The target is tRNA-acetylating toxin 1 from Salmonella typhimurium: MGRVTAPEPLSAFHQVAEFVSGEAVLDDWLKQKGLKNQALGAARTFVVCKKDTKQVAGFYSLATGSVNHTEATGNLRRNMPDPIPVIILARLAVDLSFHGKGLGADLLHDAVLRCYRVAENIGVRAIMVHALTEEAKNFYIHHGFKSSQTQQRTLFLRLPQ

The starting design was a 63-residue minibinder: SVKERFLRALRRIFRIREGGEGTMEELRRLILEAAELVGMLSPEDEREAFRRHREERREFRAR

In silico complex, binder last:
Amino acid sequence: MGRVTAPEPLSAFHQVAEFVSGEAVLDDWLKQKGLKNQALGAARTFVVCKKDTKQVAGFYSLATGSVNHTEATGNLRRNMPDPIPVIILARLAVDLSFHGKGLGADLLHDAVLRCYRVAENIGVRAIMVHALTEEAKNFYIHHGFKSSQTQQRTLFLRLPQ
Amino acid sequence: SVKERFLRALRRIFRIREGGEGTMEELRRLILEAAELVGMLSPEDEREAFRRHREERREFRAR
Repeated sequence: MGRVTAPEPLSAFHQVAEFVSGEAVLDDWLKQKGLKNQALGAARTFVVCKKDTKQVAGFYSLATGSVNHTEATGNLRRNMPDPIPVIILARLAVDLSFHGKGLGADLLHDAVLRCYRVAENIGVRAIMVHALTEEAKNFYIHHGFKSSQTQQRTLFLRLPQ
Repeated sequence: SVKERFLRALRRIFRIREGGEGTMEELRRLILEAAELVGMLSPEDEREAFRRHREERREFRAR
């Protein structure tokens, strides 16, 4: 609660111009592609804002995808279709002014819980993430994701079925 | 209502996956819509929506 709003879908009312996460590719995507992808249904972006404002303090984006059995770990592919349907946590970023406050973990928890609540009914088997850095990879491992044996910075979290 | 939109999305996903209808592009959009809408439901509406959808799936499979 504290310093940010509850997560909500990105809309045209959100202020993104001042957003700086330390990863320019994520900042630029939010500013240039976020709303377009929201309208097309190609990705769903959820934001938290500084309390009592529409200024974005952090965001994550979900997309859909699939993973071939050759790319999956043994645990992930057991008793699964080929390809395996997944939700991709495509992006997760926190404004520099909110670093060191646990907001990244809070955003990840929201994304995971959202996926958990619907997994059985939408037929997806895992959350997949591509970590941009080794630090991001360690963050996901700390939160229960398992690294791919074949792609160093690809990680999975199996969803309940 | 949000609950009814959510239920419609779940029904369509089921028909695409189990009934061979629609396209993968439509399925992908519906999956993300359902993930968004679940966050807008009260706990009571969420439980009711899942109960109704589970019963609808059972009835479909029994035929």

The site centred on a target helix that offered nonpolar Val118 and Ile122 among polar Arg114, Arg117, Glu120 and Asn121, with neighbouring strands carrying Arg44, Phe46, Leu62, Thr64 and Ile87. The binder's second helix lay across both parts, while its first and third met the target helix. All structures here were generated by computer, and the effects on binding were predicted from them rather than measured.

## Design 1: Leu10→Thr

Leu10, in the binder's first helix, rested against target Asn121. With Leu10→Thr, the binder was predicted to bind much as before. Threonine kept the contact, suggesting that a smaller, more polar residue sufficed here. The starting design remained the best design so far.

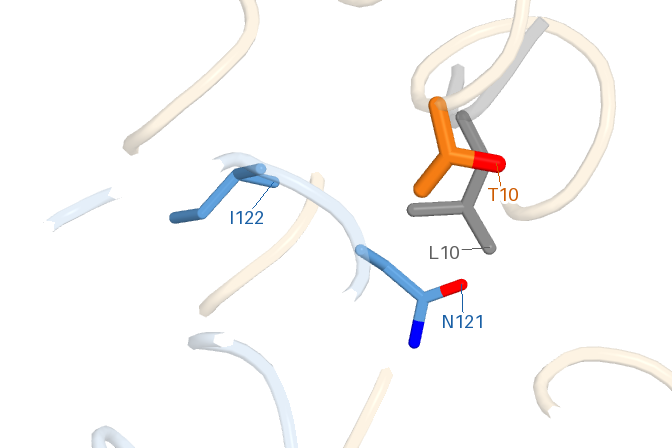
Leu10→Thr beside target Asn121 and Ile122, with the old side chain gray, the new one orange and target residues blue. Dashes in these pictures mark polar contacts in a single prediction; the discussion ignores those that don't recur across predictions.

## Design 2: His53→Asp

His53, in the binder's third helix, also lay against target Asn121. Once it became aspartate, the modelled grip was probably looser than that of the best design so far, and the edit was dropped. Asp53 hydrogen-bonded to Asn121, but binder Ile31 lost target Ile87 and Val124, perhaps costing more than the bond repaid.

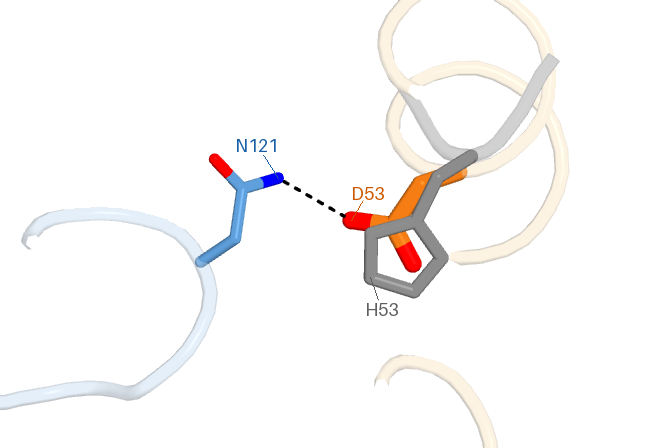
His53→Asp beside target Asn121.

## Design 3: Arg28→Leu

Leucine replaced second-helix Arg28, which leaned on target Thr64. Predicted affinity was maintained, and arginine stayed. Leu28 made a backbone hydrogen bond to Thr64 and reached target Gly65 and Pro85, while binder Glu36 lost target Pro9. The wider reach apparently brought no net benefit.

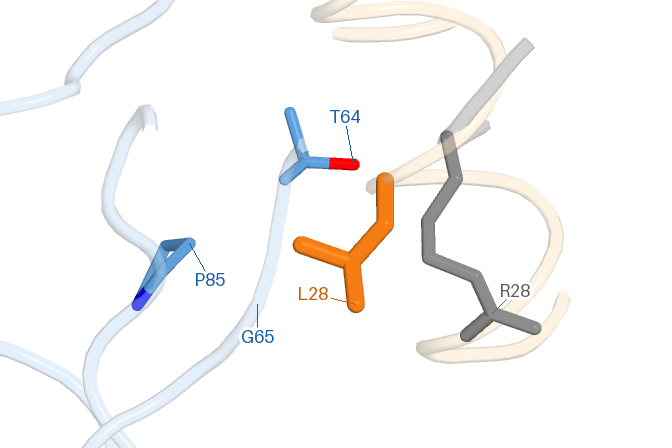
Arg28→Leu with target Thr64, Gly65 and Pro85.

## Design 4: Arg57→His

Binder Arg57, in the third helix, formed a salt bridge with target Glu120 and a hydrogen bond to Asn121. With histidine, computed binding held steady, and the edit was not kept. His57 made no lasting contact, but binder Arg54 took up the bridge to Glu120, which may have compensated.

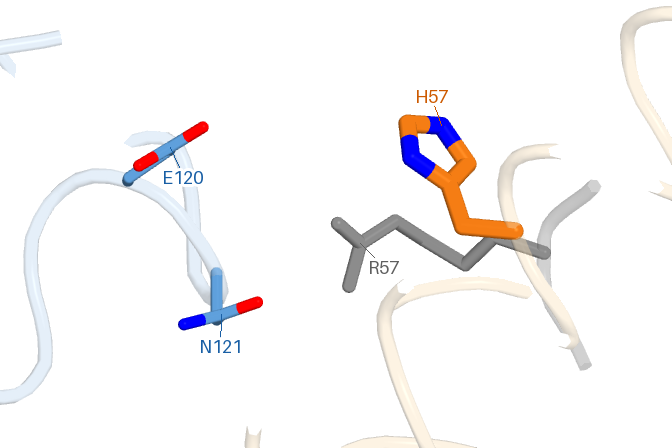
Arg57→His with target Glu120 and Asn121.

## Design 5: Arg29→Val/Met40→Tyr

In the binder's second helix, Arg29 grazed target Leu40 and Gly41, and Met40 grazed target Pro9. The predictions made this pair a loss for binding, and both edits were discarded. Val29 stayed peripheral, Tyr40 settled against Pro9, and binder Arg57 lost its hydrogen bond to target Asn121. Neither edit could be blamed separately.

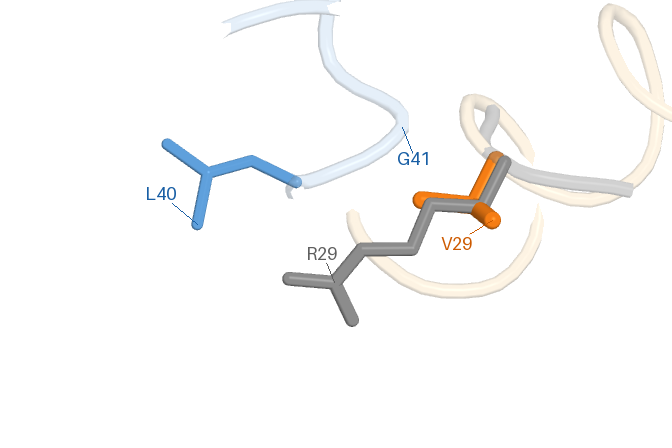
Arg29→Val with target Leu40 and Gly41.

## Design 6: Glu36→Tyr

Binder Glu36, in the second helix, lay against target Pro9, Arg44 and Phe46, with a salt bridge to Arg44 and a backbone hydrogen bond to Arg114. Glu36→Tyr left a far weaker predicted binder and was rejected. No reliable pose emerged, plausibly because a bulky, neutral ring could not replace the charge pairing.

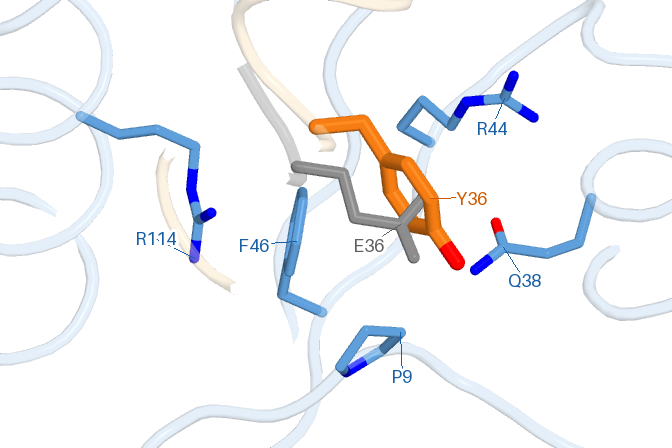
Glu36→Tyr with target Pro9, Arg44, Phe46 and Arg114.

## Design 7: Gly39→Glu

Gly39, late in the binder's second helix, only brushed target Arg114 and Arg117. With Gly39→Glu, the binder was expected to bind less avidly, so glycine stayed. The pose changed, and Glu39 hydrogen-bonded to target Asn75. The original arrangement may have depended on glycine's small size or backbone freedom.

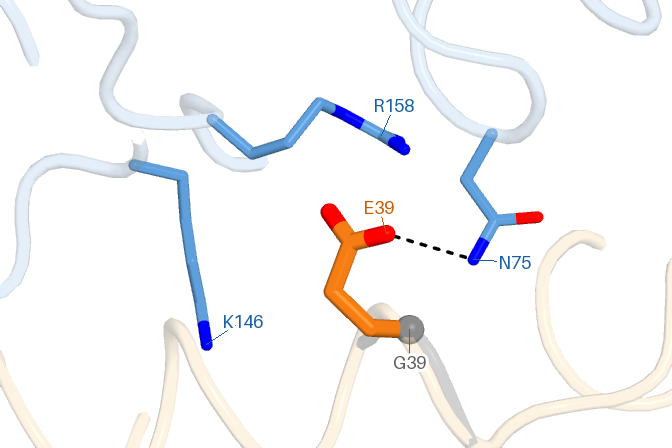
Gly39→Glu near target Asn75, Lys146 and Arg158, with the old binder laid onto the new pose.

## Design 8: Leu32→Glu

Binder Leu32, in the second helix, nestled among target Ala43, Arg44, Leu62, Ala63 and Thr64. Once it became glutamate, the predicted grip was far looser, and the edit was dropped. The binder could not be placed with confidence. Burying a charge in this largely nonpolar patch was probably costly, even with Arg44 nearby.

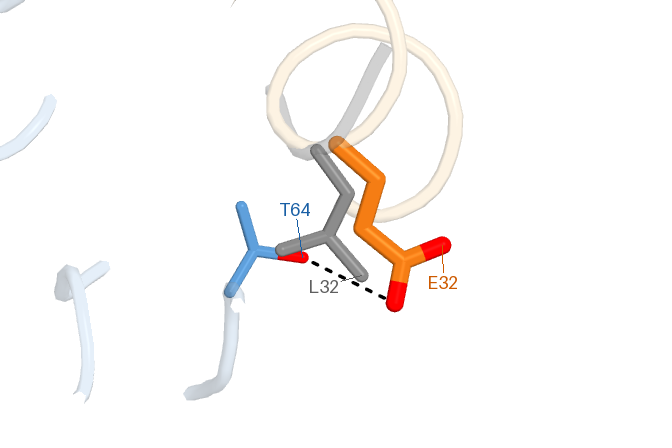
Leu32→Glu near target Thr64, with the old binder overlaid on the new pose.

## Design 9: Leu41→Gln

Glutamine replaced Leu41, a binder loop residue that scarcely reached target Arg117. Predicted affinity worsened greatly, and leucine was retained. No dependable pose was found, which so slight a contact did not explain. Leucine may instead have supported the binder's own fold.

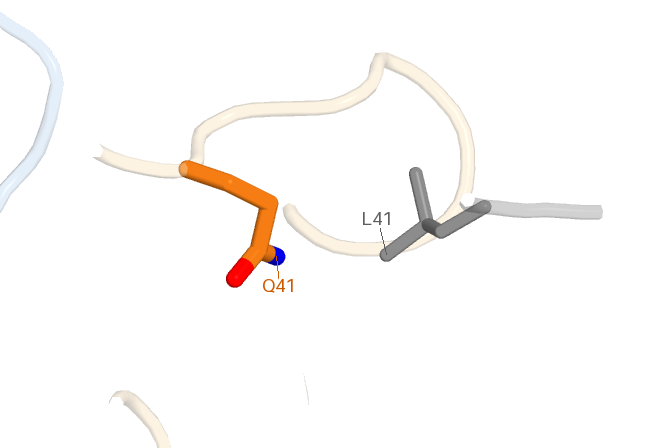
Leu41→Gln, with the old binder laid onto the new pose and no target residue close enough to draw.

## Design 10: Leu32→Asn

Binder Leu32, seated in the patch around target Leu62 and Ala63, now became asparagine. Computed binding deteriorated sharply versus the best design so far, and the edit was discarded. The pose was again uncertain. Since asparagine is neutral, lost hydrophobic packing accounted for both Leu32 results better than charge alone did.

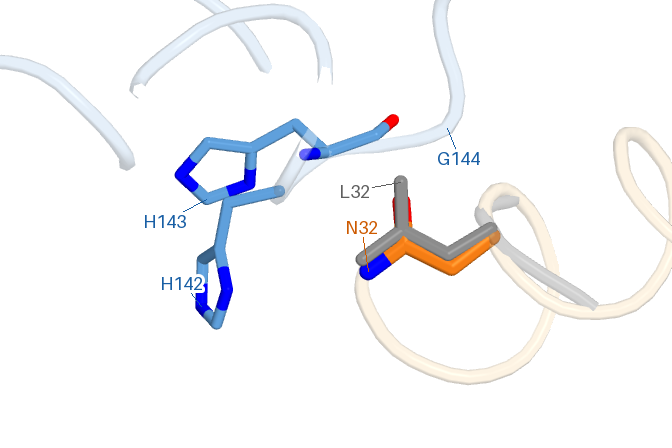
Leu32→Asn near target His142, His143 and Gly144, with the old binder overlaid on the new pose.

## Design 11: Ile13→Met

Ile13, in the binder's first helix, touched target Ile122. Ile13→Met was a non-event for predicted binding and was not adopted. Yet Met13 met target Leu113 and Tyr116 in a different pose, so the result said little about how methionine would suit the original contact.

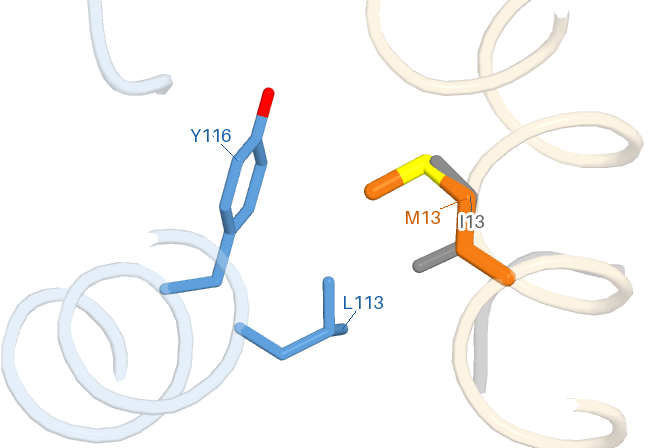
Ile13→Met near target Leu113 and Tyr116, with the old binder laid onto the new pose.

## Design 12: Ile31→Val

Binder Ile31, in the second helix, contacted target Thr64, Ile87, Ile122 and Val124. Ile31→Val left an about equally good predicted binder, and isoleucine stayed. The shorter valine kept only Thr64 and Ile122, while binder Val38 and Glu46 lost their polar links to target Arg117. Those contacts seemed dispensable in this setting.

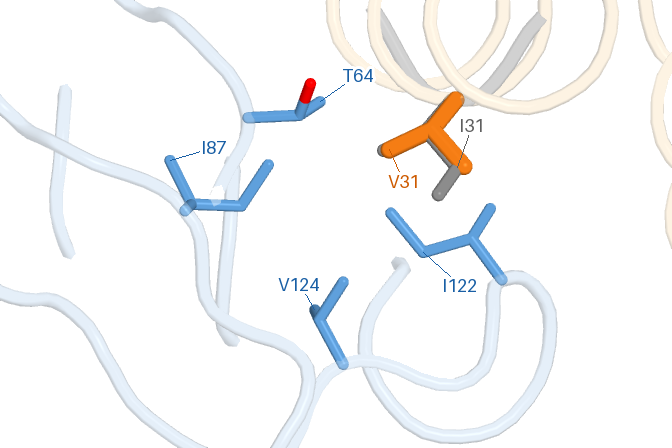
Ile31→Val with target Thr64, Ile87, Ile122 and Val124.

## Design 13: Glu36→Phe

This edit again replaced binder Glu36, the salt-bridge partner of target Arg44. With phenylalanine, the binder was predicted to bind far less avidly, and glutamate was retained. As with tyrosine, no trustworthy pose resulted. Both rings removed the charge and added bulk, so either could have been responsible.

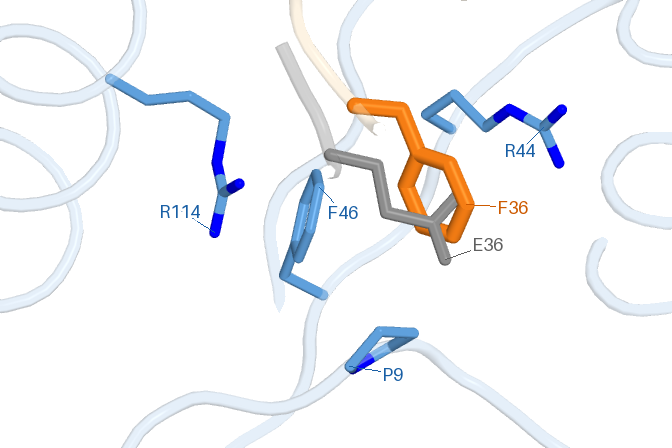
Glu36→Phe with target Pro9, Arg44, Phe46 and Arg114.

## Design 14: Phe50→Ile/Arg57→Lys

In the binder's third helix, Phe50 rested on target Arg117 and Asn121, and Arg57 bonded to target Glu120 and Asn121. Once both edits were made, the modelled grip tightened, and this became the best design so far. Both new residues only skimmed the target, while binder Arg54 bridged to Glu120. That bridge had appeared in design 4 without benefit, so the contacts left the gain unexplained, and neither edit could be credited alone.

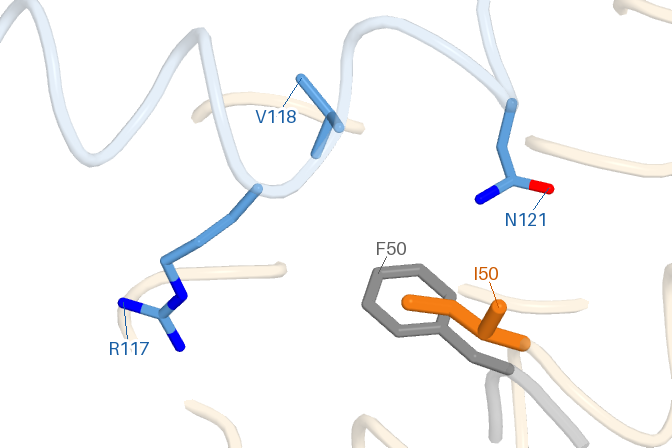
Phe50→Ile with target Arg117, Val118 and Asn121.

## Design 15: Arg17→His

Arg17, in the binder's first helix, hydrogen-bonded to the backbone of target Ile122 and lay against Gly123. With histidine, predicted affinity fell far below that of design 14, and the edit was rejected. His17 hardly reached either residue, suggesting that arginine's length was needed to deliver a donor to the end of the target helix.

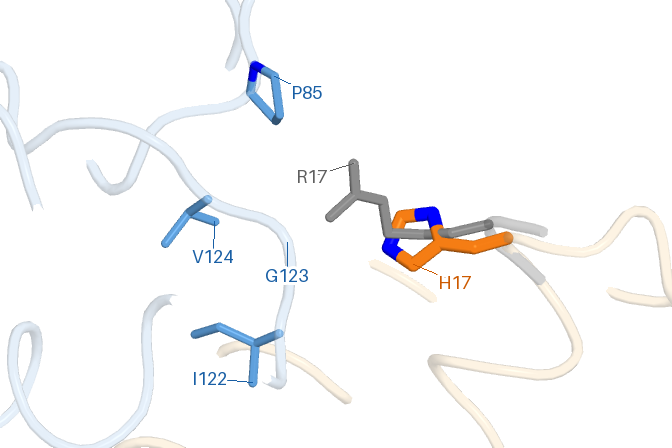
Arg17→His with target Pro85, Ile122, Gly123 and Val124.

## Design 16: Arg28→Ser

Binder Arg28, still against target Thr64, became serine. Computed binding improved over the best design so far, and the edit was carried forward. Ser28 kept the contact and hydrogen-bonded to Thr64. A small polar residue may have fitted best, since bonds to Thr64 from leucine's backbone in design 3 and from arginine in design 4 had brought no gain.

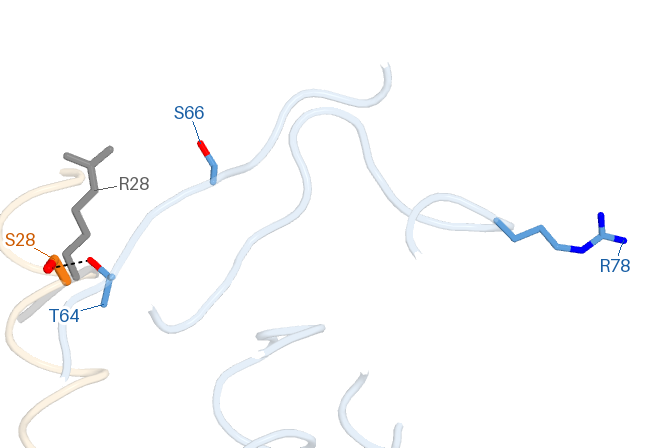
Arg28→Ser with target Thr64, Ser66 and Arg78.

## Design 17: Ala35→Leu

Ala35, in the binder's second helix, made a backbone hydrogen bond to target Arg114. The predictions made Ala35→Leu a gain for binding, and it was kept. Leu35 preserved the bond and pressed against target Ile87, Arg114, Cys115, Val118 and Ile122, probably filling a mostly hydrophobic hollow that alanine had left open. Elsewhere, binder Lys57 gained a hydrogen bond to target Asn121, and binder Ile31 lost target Val124.

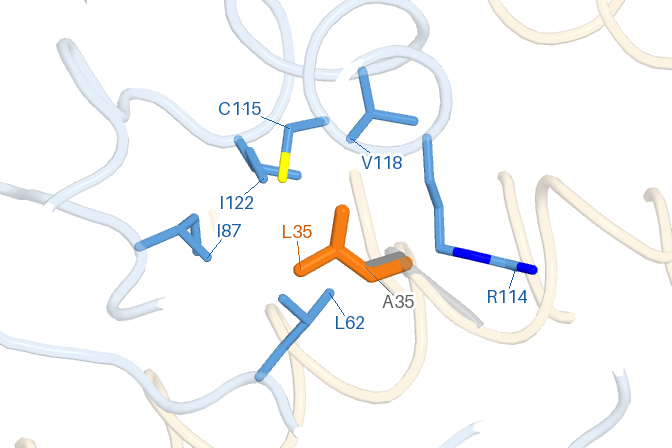
Ala35→Leu with target Leu62, Ile87, Arg114, Cys115, Val118 and Ile122.

## What the target wants

Design 17, carrying Arg28→Ser/Ala35→Leu/Phe50→Ile/Arg57→Lys, was the best overall, with a confidently modelled interface and far better predicted binding than the start: SVKERFLRALRRIFRIREGGEGTMEELSRLILEALELVGMLSPEDEREAIRRHREEKREFRAR

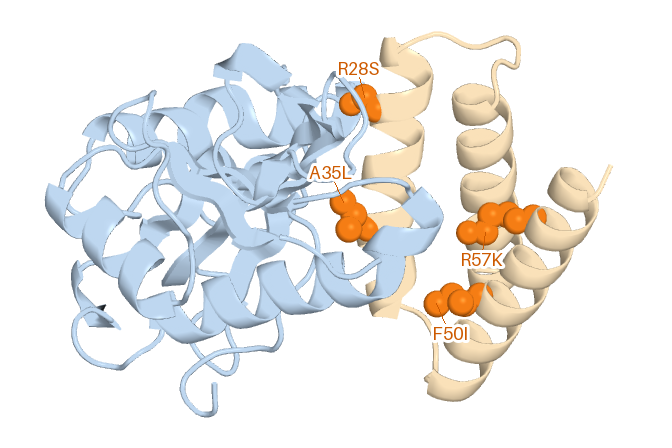
The final complex, with the target pale blue, the binder pale orange and side chains that differ from the start as orange spheres.

The predictions favored a hydrophobic centre on the binder's second helix, with Leu32 against the target strands and Leu35 reaching target Ile87 and Val118. Around it, they favored acidic Glu36 facing target Arg44, the long donor Arg17 at the backbone of target Ile122, and small, polar Ser28 beside target Thr64. Binder Ile50 and Lys57 were favored as a pair, while positions 10 and 31 tolerated smaller residues.

They argued against polar residues at binder position 32, aromatic rings at 36, histidine at 17, the Val29/Tyr40 pair and probably aspartate at 53. They also favored keeping binder Gly39 and Leu41, although both scarcely touched the target.